# Fitting a nanobody to the helices of an ArsR-family regulator

A protein surface that mixes oily and charged side chains poses a double problem: a binder must cover the hydrocarbon without stranding polar groups away from water. The site considered here was such a surface, largely helical, on an ArsR-family DNA-binding transcriptional regulator from Verrucomicrobiota. The binder was a 116-residue nanobody.

Target sequence: MKQYEHPELDSVDIANVLQALADPCRLQIVRHLLESPEQEFACNEFPIEGAKATRSHHFQILRGAGIIRTRVDGTKCMTSLRREELDQRFPGLVAFLTQSAASPASV

Starting nanobody: QVQLQESGGGLVQAGGSLRLSCAASGNISSFFLMGWYRQAPGKEREFVAGILRGRAIYADSVKGRFTISRDNAKNTVYLQMNSLKPEDTAVYYCAALRLSDMKFYWGQGTQVTVSS

Computed backbone of the complex, before any changes:
């Protein structure tokens, strides 16, 4: 079965994550995942534009920064947030991002 | 909506220093990240330094040479760049990520040129 490679998160620093997020398309992918942080989505379910190769490049960058996991499920590529590993590597980061993405400004 | 204005770029000799400023419209303490990216000709834009939830974060290539700080009263972030190298030559962009809309805001960029 085909597998995607993912870095061990102890080899990723926060600067790599910040670099990966600095693109409108990649930020939209992450936003979509943060709305349902425990779910997987098929790679074609993300509201992003671009040719197939360009979209694949964005997912590759996010995988390389340790943000997402991709697994093959039959003919589909399923993408999810590496939530627990990100919480261990960067305590509080995912919870903070999830709270901000899901909540209107309260104070 | 959010506007960012850089200043302080210029030409400097290797080993020299520059201080960049970025003034923001709006409350900079509300940003998840505020800081600096840079882009050299023919390269992708790369992270340089930022304040993330009140903590300073640096790319490995600038640690020990660059210092980021902020003044909340002036809504301004500063990048002190010391021991500059020709490899630091790039357009430097002020950047802010606001989580309420999950959007990066960018300044127009300021040129930093380090001559040998």
């Amino acid at each position: 079965m085909k597998q995607y490679e993912h870095p061990e998160l102890d080899s990723v620093d926060i600067a790599n994550v910040l670099q990966a997020l600095a693109d409108p398309c990649r930020l939209q992918i992450v936003r979509h995942l943060l709305e349902s942080p425990e779910q997987e989505f098929a790679c074609n379910e993300f509201p992003i534009e671009g040719a197939k190769a360009t979209r694949s490049h964005h997912f590759q960058i996010l995988r390389g920064a340790g943000i997402i996991r991709t697994r093959v499920d039959g003919t589909k590529c399923m993408t999810s947030l590496r939530r627990e590993e990100l919480d261990q590597r960067f305590p509080g980061l995912v919870a903070f991002l999830t709270q901000s993405a899901a909540s209107p400004a309260s104070v | 909506q959010v506007q960012l204005q850089e200043s302080g770029g210029g030409l400097v000799q290797a080993g020299g220093s520059l201080r960049l400023s970025c003034a923001a419209s709006g409350n900079i303490s509300s940003f998840f990240l505020m800081g600096w990216y840079r882009q050299a000709p023919g390269k992708e834009r790369e992270f340089v330094a930022g304040i993330l939830r009140g903590r300073a974060i640096y790319a490995d290539s600038v640690k020990g040479r660059f210092t980021i700080s902020r003044d909340n009263a002036k809504n301004t972030v500063y990048l002190q760049m010391n021991s500059l190298k020709p490899e630091d030559t790039a357009v430097y962009y002020c950047a802010a990520l606001r989580l309420s809309d999950m959007k990066f805001y960018w300044g127009q960029g300021t040129q930093v040129t380090v001559s040998s």

Every structure and every verdict on binding below came from computation, not from experiment. Residues are numbered sequentially along each chain, not by an antibody convention.

At the start, the nanobody's Phe32 (CDR1) and Leu99 (CDR3) lay against target Phe96 and Leu97, with Phe32 also reaching target Leu93. Binder Leu33 met target Leu18, while Leu52 and Ile57 of CDR2 covered target Ile14. Framework residues Tyr37, Phe47 and Trp106 lined the target stretch from Ala15 to Ala22. Each step applied changes to the best design so far, the incumbent, and was judged against it.

## Step 1: F32Y, R53Y, L99F

Together, F32Y, R53Y and L99F underperformed the starting design in silico. All three original side chains had rested on target Phe96, and the variant had no reliable placement on the target. Adding aromatic bulk around one ring may have crowded it, but no single change could be blamed.

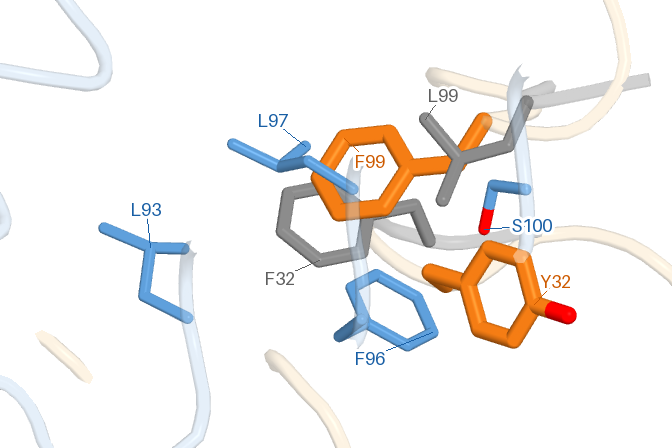
Binder changes L99F and F32Y beside target Leu93, Phe96, Leu97 and Ser100, with old side chains gray, new ones orange and target residues blue. The close-ups each come from a single predicted structure, whose polar contacts are dashed; the discussion ignores those that don't recur across predictions.

## Step 2: R98G, D101N, M102A, K103R

The CDR3 changes R98G, D101N, M102A and K103R were predicted to strengthen binding, and all were carried forward. Binder Met102 had lain against target Leu27 and Arg31, whereas the small Ala102 sat against target Phe96. Binder Asn101 kept the backbone hydrogen bond to target Arg31, an interaction that needs no side-chain charge.

In the same loop, Gly98 grazed target Phe96, and Arg103 lost the lysine's faint contacts. Binder Arg53 gained a hydrogen bond to the backbone of target Pro91. Shedding two long side chains may have let CDR3 settle better, although the credit belonged to the set.

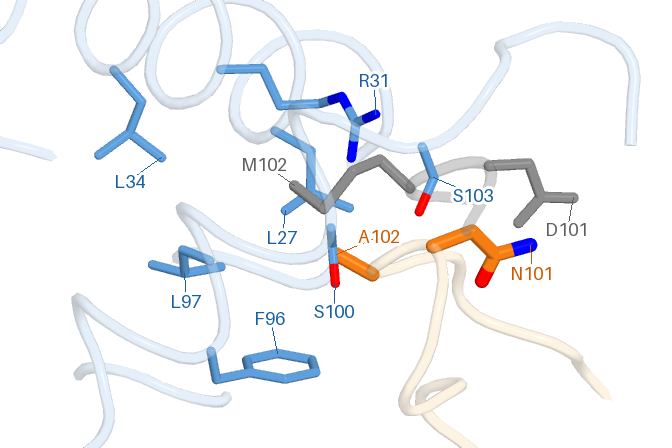
Binder changes M102A and D101N, with target residues including Leu27, Arg31 and Phe96.

## Step 3: I57A, L97F, G98T

Combining I57A, L97F and G98T was predicted to weaken binding greatly. Binder Ile57 had covered target Ile14, and binder Leu97 had pressed on target Phe96, which Gly98 brushed. No dependable complex emerged. Lost nonpolar surface in CDR2 or added bulk in CDR3 could each have been responsible.

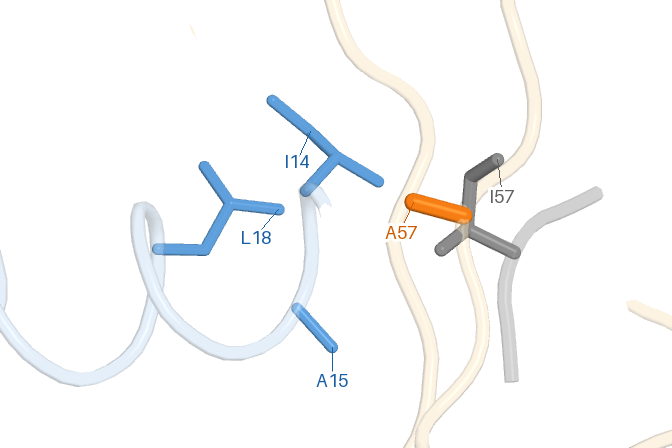
Binder change I57A beside target Ile14, Ala15 and Leu18.

## Step 4: F32Y, G98W, L99A

With F32Y, G98W and L99A, the design performed about level with the incumbent in silico and was not adopted. Binder Tyr32 lay on target Leu93 and Phe96 as phenylalanine had. Despite its size, binder Trp98 only skimmed target Phe96, and Ala99 reduced the leucine's packing there to a light touch. A level result could have concealed offsetting effects.

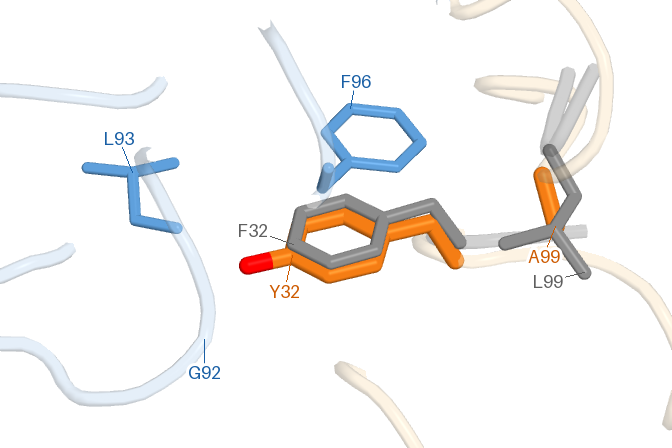
Binder changes F32Y and L99A near target Gly92, Leu93 and Phe96.

## Step 5: F32H

The single change F32H underperformed the incumbent by a wide margin in silico. Binder Phe32 had covered target Leu93 and Phe96, but with histidine the nanobody could not be placed with confidence. Histidine's ring is smaller and more polar, so aromatic character alone was apparently insufficient against this oily patch.

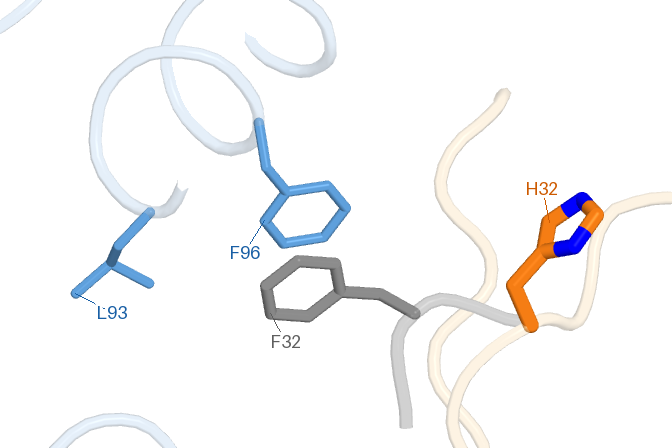
Binder change F32H, overlaid on the earlier design's pose, with target Leu93 and Phe96.

## Step 6: F32L, L33I, Y58D

A large loss of predicted binding followed F32L, L33I and Y58D. The CDR1 changes altered the binder's contacts with target Leu93, Phe96 and Leu18, whereas Tyr58 in CDR2 had merely brushed target Asp13 and Ala15. The resulting arrangement was uncertain. Both CDR1 replacements stayed nonpolar, so any harm they did probably came from shape or size.

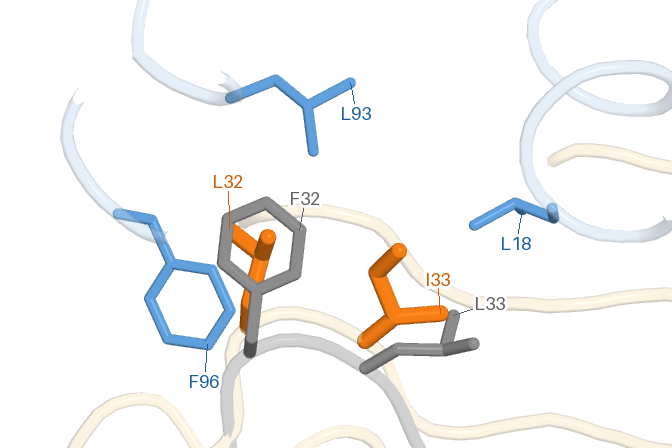
Binder changes F32L and L33I with target Leu18, Leu93 and Phe96.

## Step 7: F32Y

Made alone, F32Y outperformed the incumbent in silico and replaced it. Binder Tyr32 met the same target residues, Leu93 and Phe96, so the contacts did not explain the gain. Tyrosine retains the six-membered ring and adds a hydroxyl at its tip. In hindsight, the accompanying changes in steps 1 and 4 had probably masked its benefit.

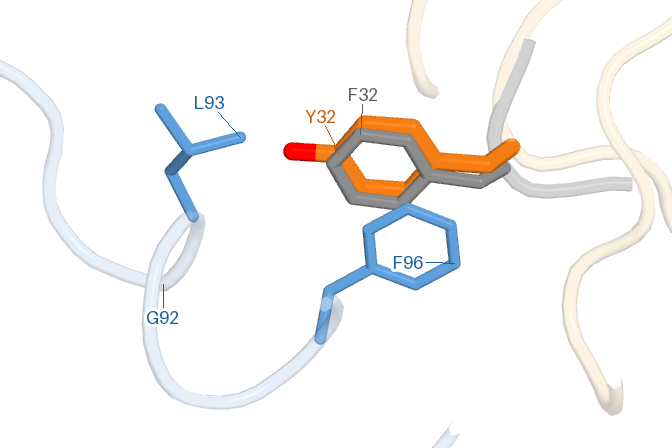
Binder change F32Y beside target Gly92, Leu93 and Phe96.

## Step 8: L33P, Y58F, L99I, S100D

The set L33P, Y58F, L99I and S100D was predicted to weaken binding severely. Binder Leu33 had rested on target Leu18, and binder Leu99 on target Phe96, with a backbone hydrogen bond to target Ser100. The other two positions had made only marginal contact. No credible binding mode remained. Proline, which removes a backbone NH and restricts the chain, was one plausible cause.

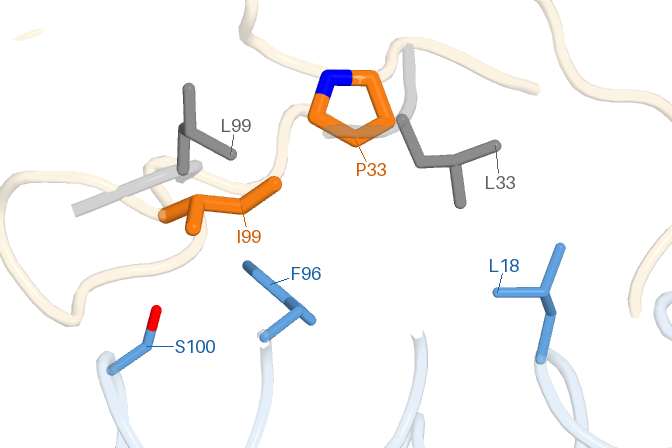
Binder changes L99I and L33P, overlaid on the earlier design's pose, with target Leu18, Phe96 and Ser100.

## Step 9: L52I, I57M, G98F, L99Q

A variant bearing L52I, I57M, G98F and L99Q heavily underperformed in silico. Binder Leu52 and Ile57 had shared target Ile14, while Gly98 and Leu99 had bordered target Phe96. Disturbing both patches left the orientation unresolved. Since position 98 had accommodated tryptophan in step 4, bulk there was an unconvincing explanation by itself.

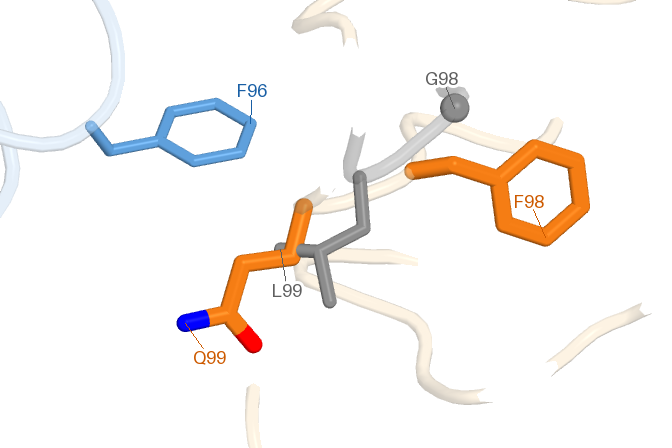
Binder changes L99Q and G98F beside target Phe96.

## Step 10: Y32N

On its own, Y32N was predicted to weaken binding sharply. A small polar amide replaced the binder ring that had covered target Leu93 and Phe96, and the model no longer gave a trustworthy complex. Taken with histidine, this suggested that the patch needed a broad nonpolar face, which both phenylalanine and tyrosine supply.

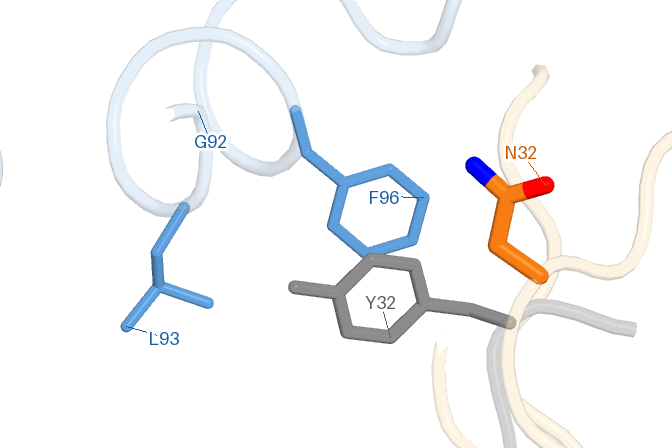
Binder change Y32N near target Gly92, Leu93 and Phe96.

## Step 11: R53P, A59M, S100N

The changes R53P, A59M and S100N underperformed the incumbent in silico. Binder Pro53 gave up the arginine's slight contact with target Pro91 and Gly92, while binder Met59 and Asn100 remained peripheral. The unchanged binder Leu52 also stopped packing against target Ile14. The neighbouring proline may have reshaped CDR2, illustrating how a change can cost a contact at another position.

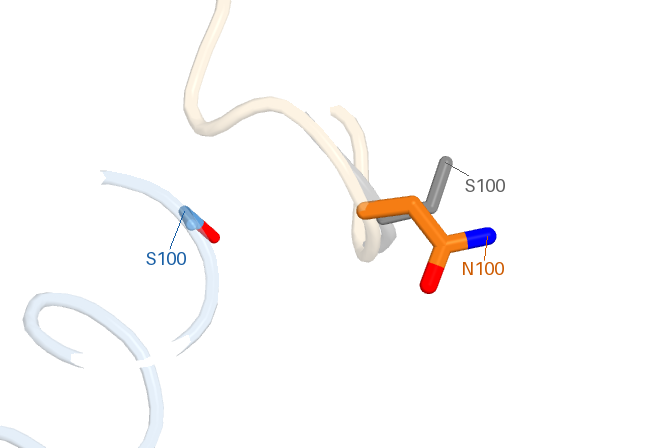
Binder change S100N beside the target's own Ser100.

## Step 12: R53I, Y58D, L99R

Introducing R53I, Y58D and L99R was predicted to strengthen binding, and this variant became the incumbent. Binder Ile53 made no lasting target contact, Asp58 brushed target Ala15 as tyrosine had, and Arg99 only grazed target Phe96, without the leucine's backbone hydrogen bond. These contacts offered no explanation for the gain.

The result did show that leucine was dispensable at binder position 99. Because Y58D was tolerated here, it also pointed toward the CDR1 changes as the trouble in step 6.

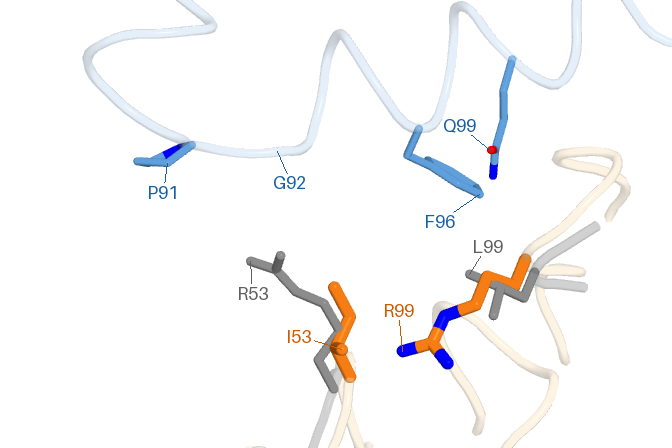
Binder changes L99R and R53I with target Pro91, Gly92, Phe96 and Gln99.

## Step 13: L33V, L97I, A102F

In silico, L33V, L97I and A102F together underperformed badly. Binder Leu33 had met target Leu18, while binder Leu97 and Ala102 had both met target Phe96. The variant found no well-defined position. Valine and isoleucine branch closer to the backbone than leucine, and phenylalanine needs far more room than alanine, so any of the three might have spoiled the fit.

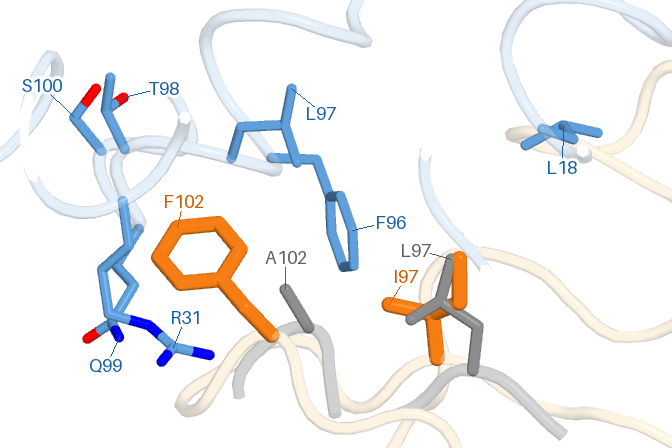
Binder changes A102F and L97I among target residues including Leu18, Arg31 and Phe96.

## Step 14: L33P, L52S, F104N

Predicted binding weakened drastically with L33P, L52S and F104N. Binder Leu33 and Leu52 had covered target Leu18 and Ile14, respectively, and binder Phe104 had spanned target Leu21, Ala22 and Leu27. The complex could no longer be modelled reliably, plausibly because nonpolar surface had been stripped from several places at once.

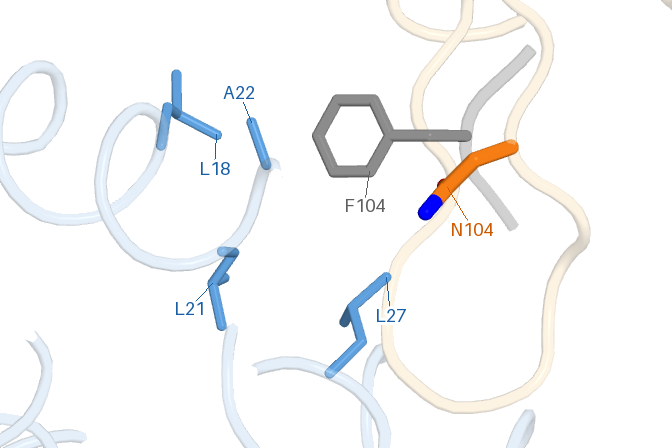
Binder change F104N, overlaid on the earlier design's pose, with target Leu18, Leu21, Ala22 and Leu27.

## Step 15: L97Q, R99K, S100Y, A102W

Rebuilding CDR3 with L97Q, R99K, S100Y and A102W gave a design that greatly underperformed in silico. Binder positions 99 and 100 had been marginal, but Leu97 and Ala102 had sat directly against target Phe96. No convincing arrangement was obtained. A polar amide and a large indole beside that ring were the likelier culprits, though neither was tested alone.

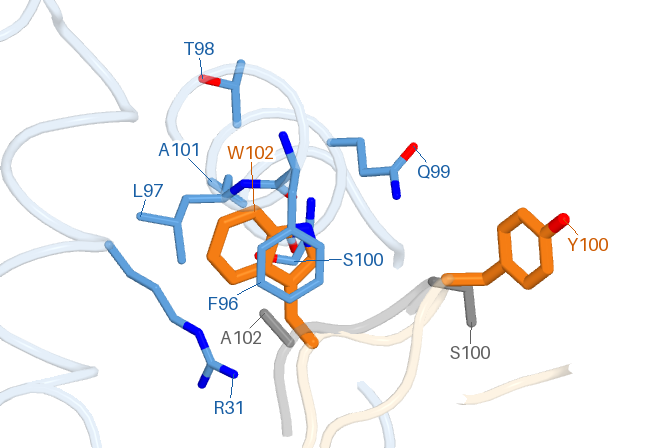
Binder changes A102W and S100Y, overlaid on the earlier design's pose, with target residues including Arg31, Phe96 and Ser100.

## Step 16: A56P, G98S, N101D, A102Q

The combination A56P, G98S, N101D and A102Q was predicted to weaken binding markedly. Binder Pro56 stayed off the target, and Ser98 grazed target Phe96 as glycine had. Binder Gln102 kept contact with that ring and, like Asp101, formed new hydrogen bonding to target Ser100.

However, binder positions 101 and 102 both lost their backbone hydrogen bonds to target Arg31, and framework Tyr37 lost its packing on target Leu18. The new polar contacts apparently failed to repay those losses.

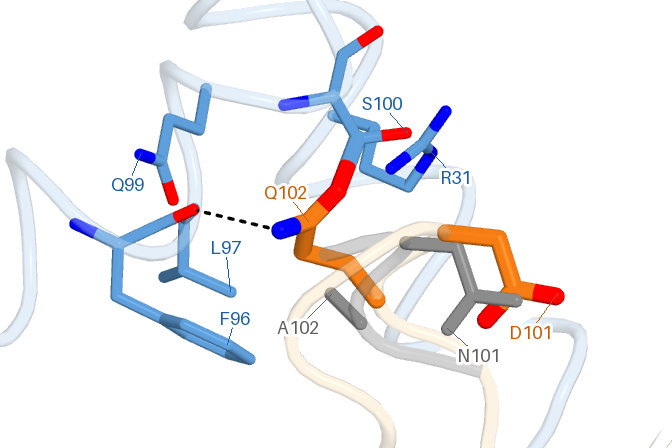
Binder changes A102Q and N101D with target residues including Arg31, Phe96 and Ser100.

## The resulting design

The best design came from step 12 and carried F32Y, R53I, Y58D, R98G, L99R, D101N, M102A and K103R. It far outperformed the starting nanobody in silico, and its interface was predicted with confidence.

Final nanobody: QVQLQESGGGLVQAGGSLRLSCAASGNISSFYLMGWYRQAPGKEREFVAGILIGRAIDADSVKGRFTISRDNAKNTVYLQMNSLKPEDTAVYYCAALGRSNARFYWGQGTQVTVSS

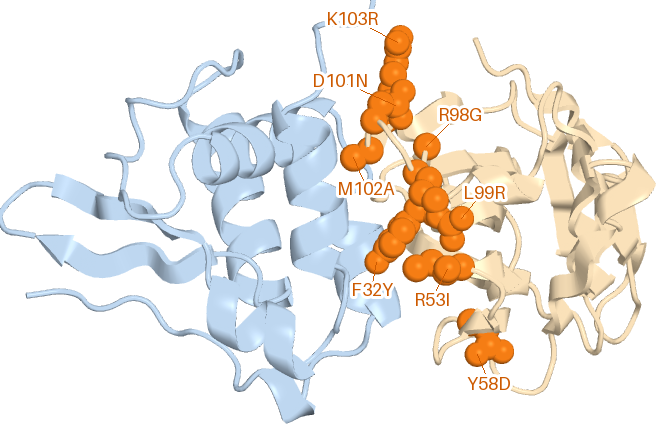
The whole final complex, with the target pale blue, the binder pale orange and side chains that differ from the start as orange spheres.

## What this target asks of a binder

The predictions favored a large six-membered ring at binder position 32 against target Leu93 and Phe96. Tyrosine did best and phenylalanine served, whereas histidine and asparagine were changes to avoid. Only this position was probed by single changes.

They also favored keeping the binder's aliphatic contacts: Leu33 on target Leu18, Leu52 and Ile57 on target Ile14, and Leu97 on target Phe96. Every variant altering these fared poorly, even with similar side chains, though always alongside other changes. In CDR3, the preferred arrangement had a small Ala102, backbone hydrogen bonds from positions 101 and 102 to target Arg31, and Phe104 over target Leu21, Ala22 and Leu27. Binder positions 53, 58 and 99 offered more latitude.

The unchanged framework completed the modelled interface, with Tyr37, Phe47 and Trp106 along target Ala15 to Ala22 and Glu44 hydrogen-bonded to target His57. Binder Asp60 remained near the like-charged target Asp13, an untested liability. Overall, the predictions favored preserving well-fitted nonpolar contacts and disfavored variants that introduced proline into the loops, enlarged Ala102 or traded the Arg31 hydrogen bonds for new ones elsewhere.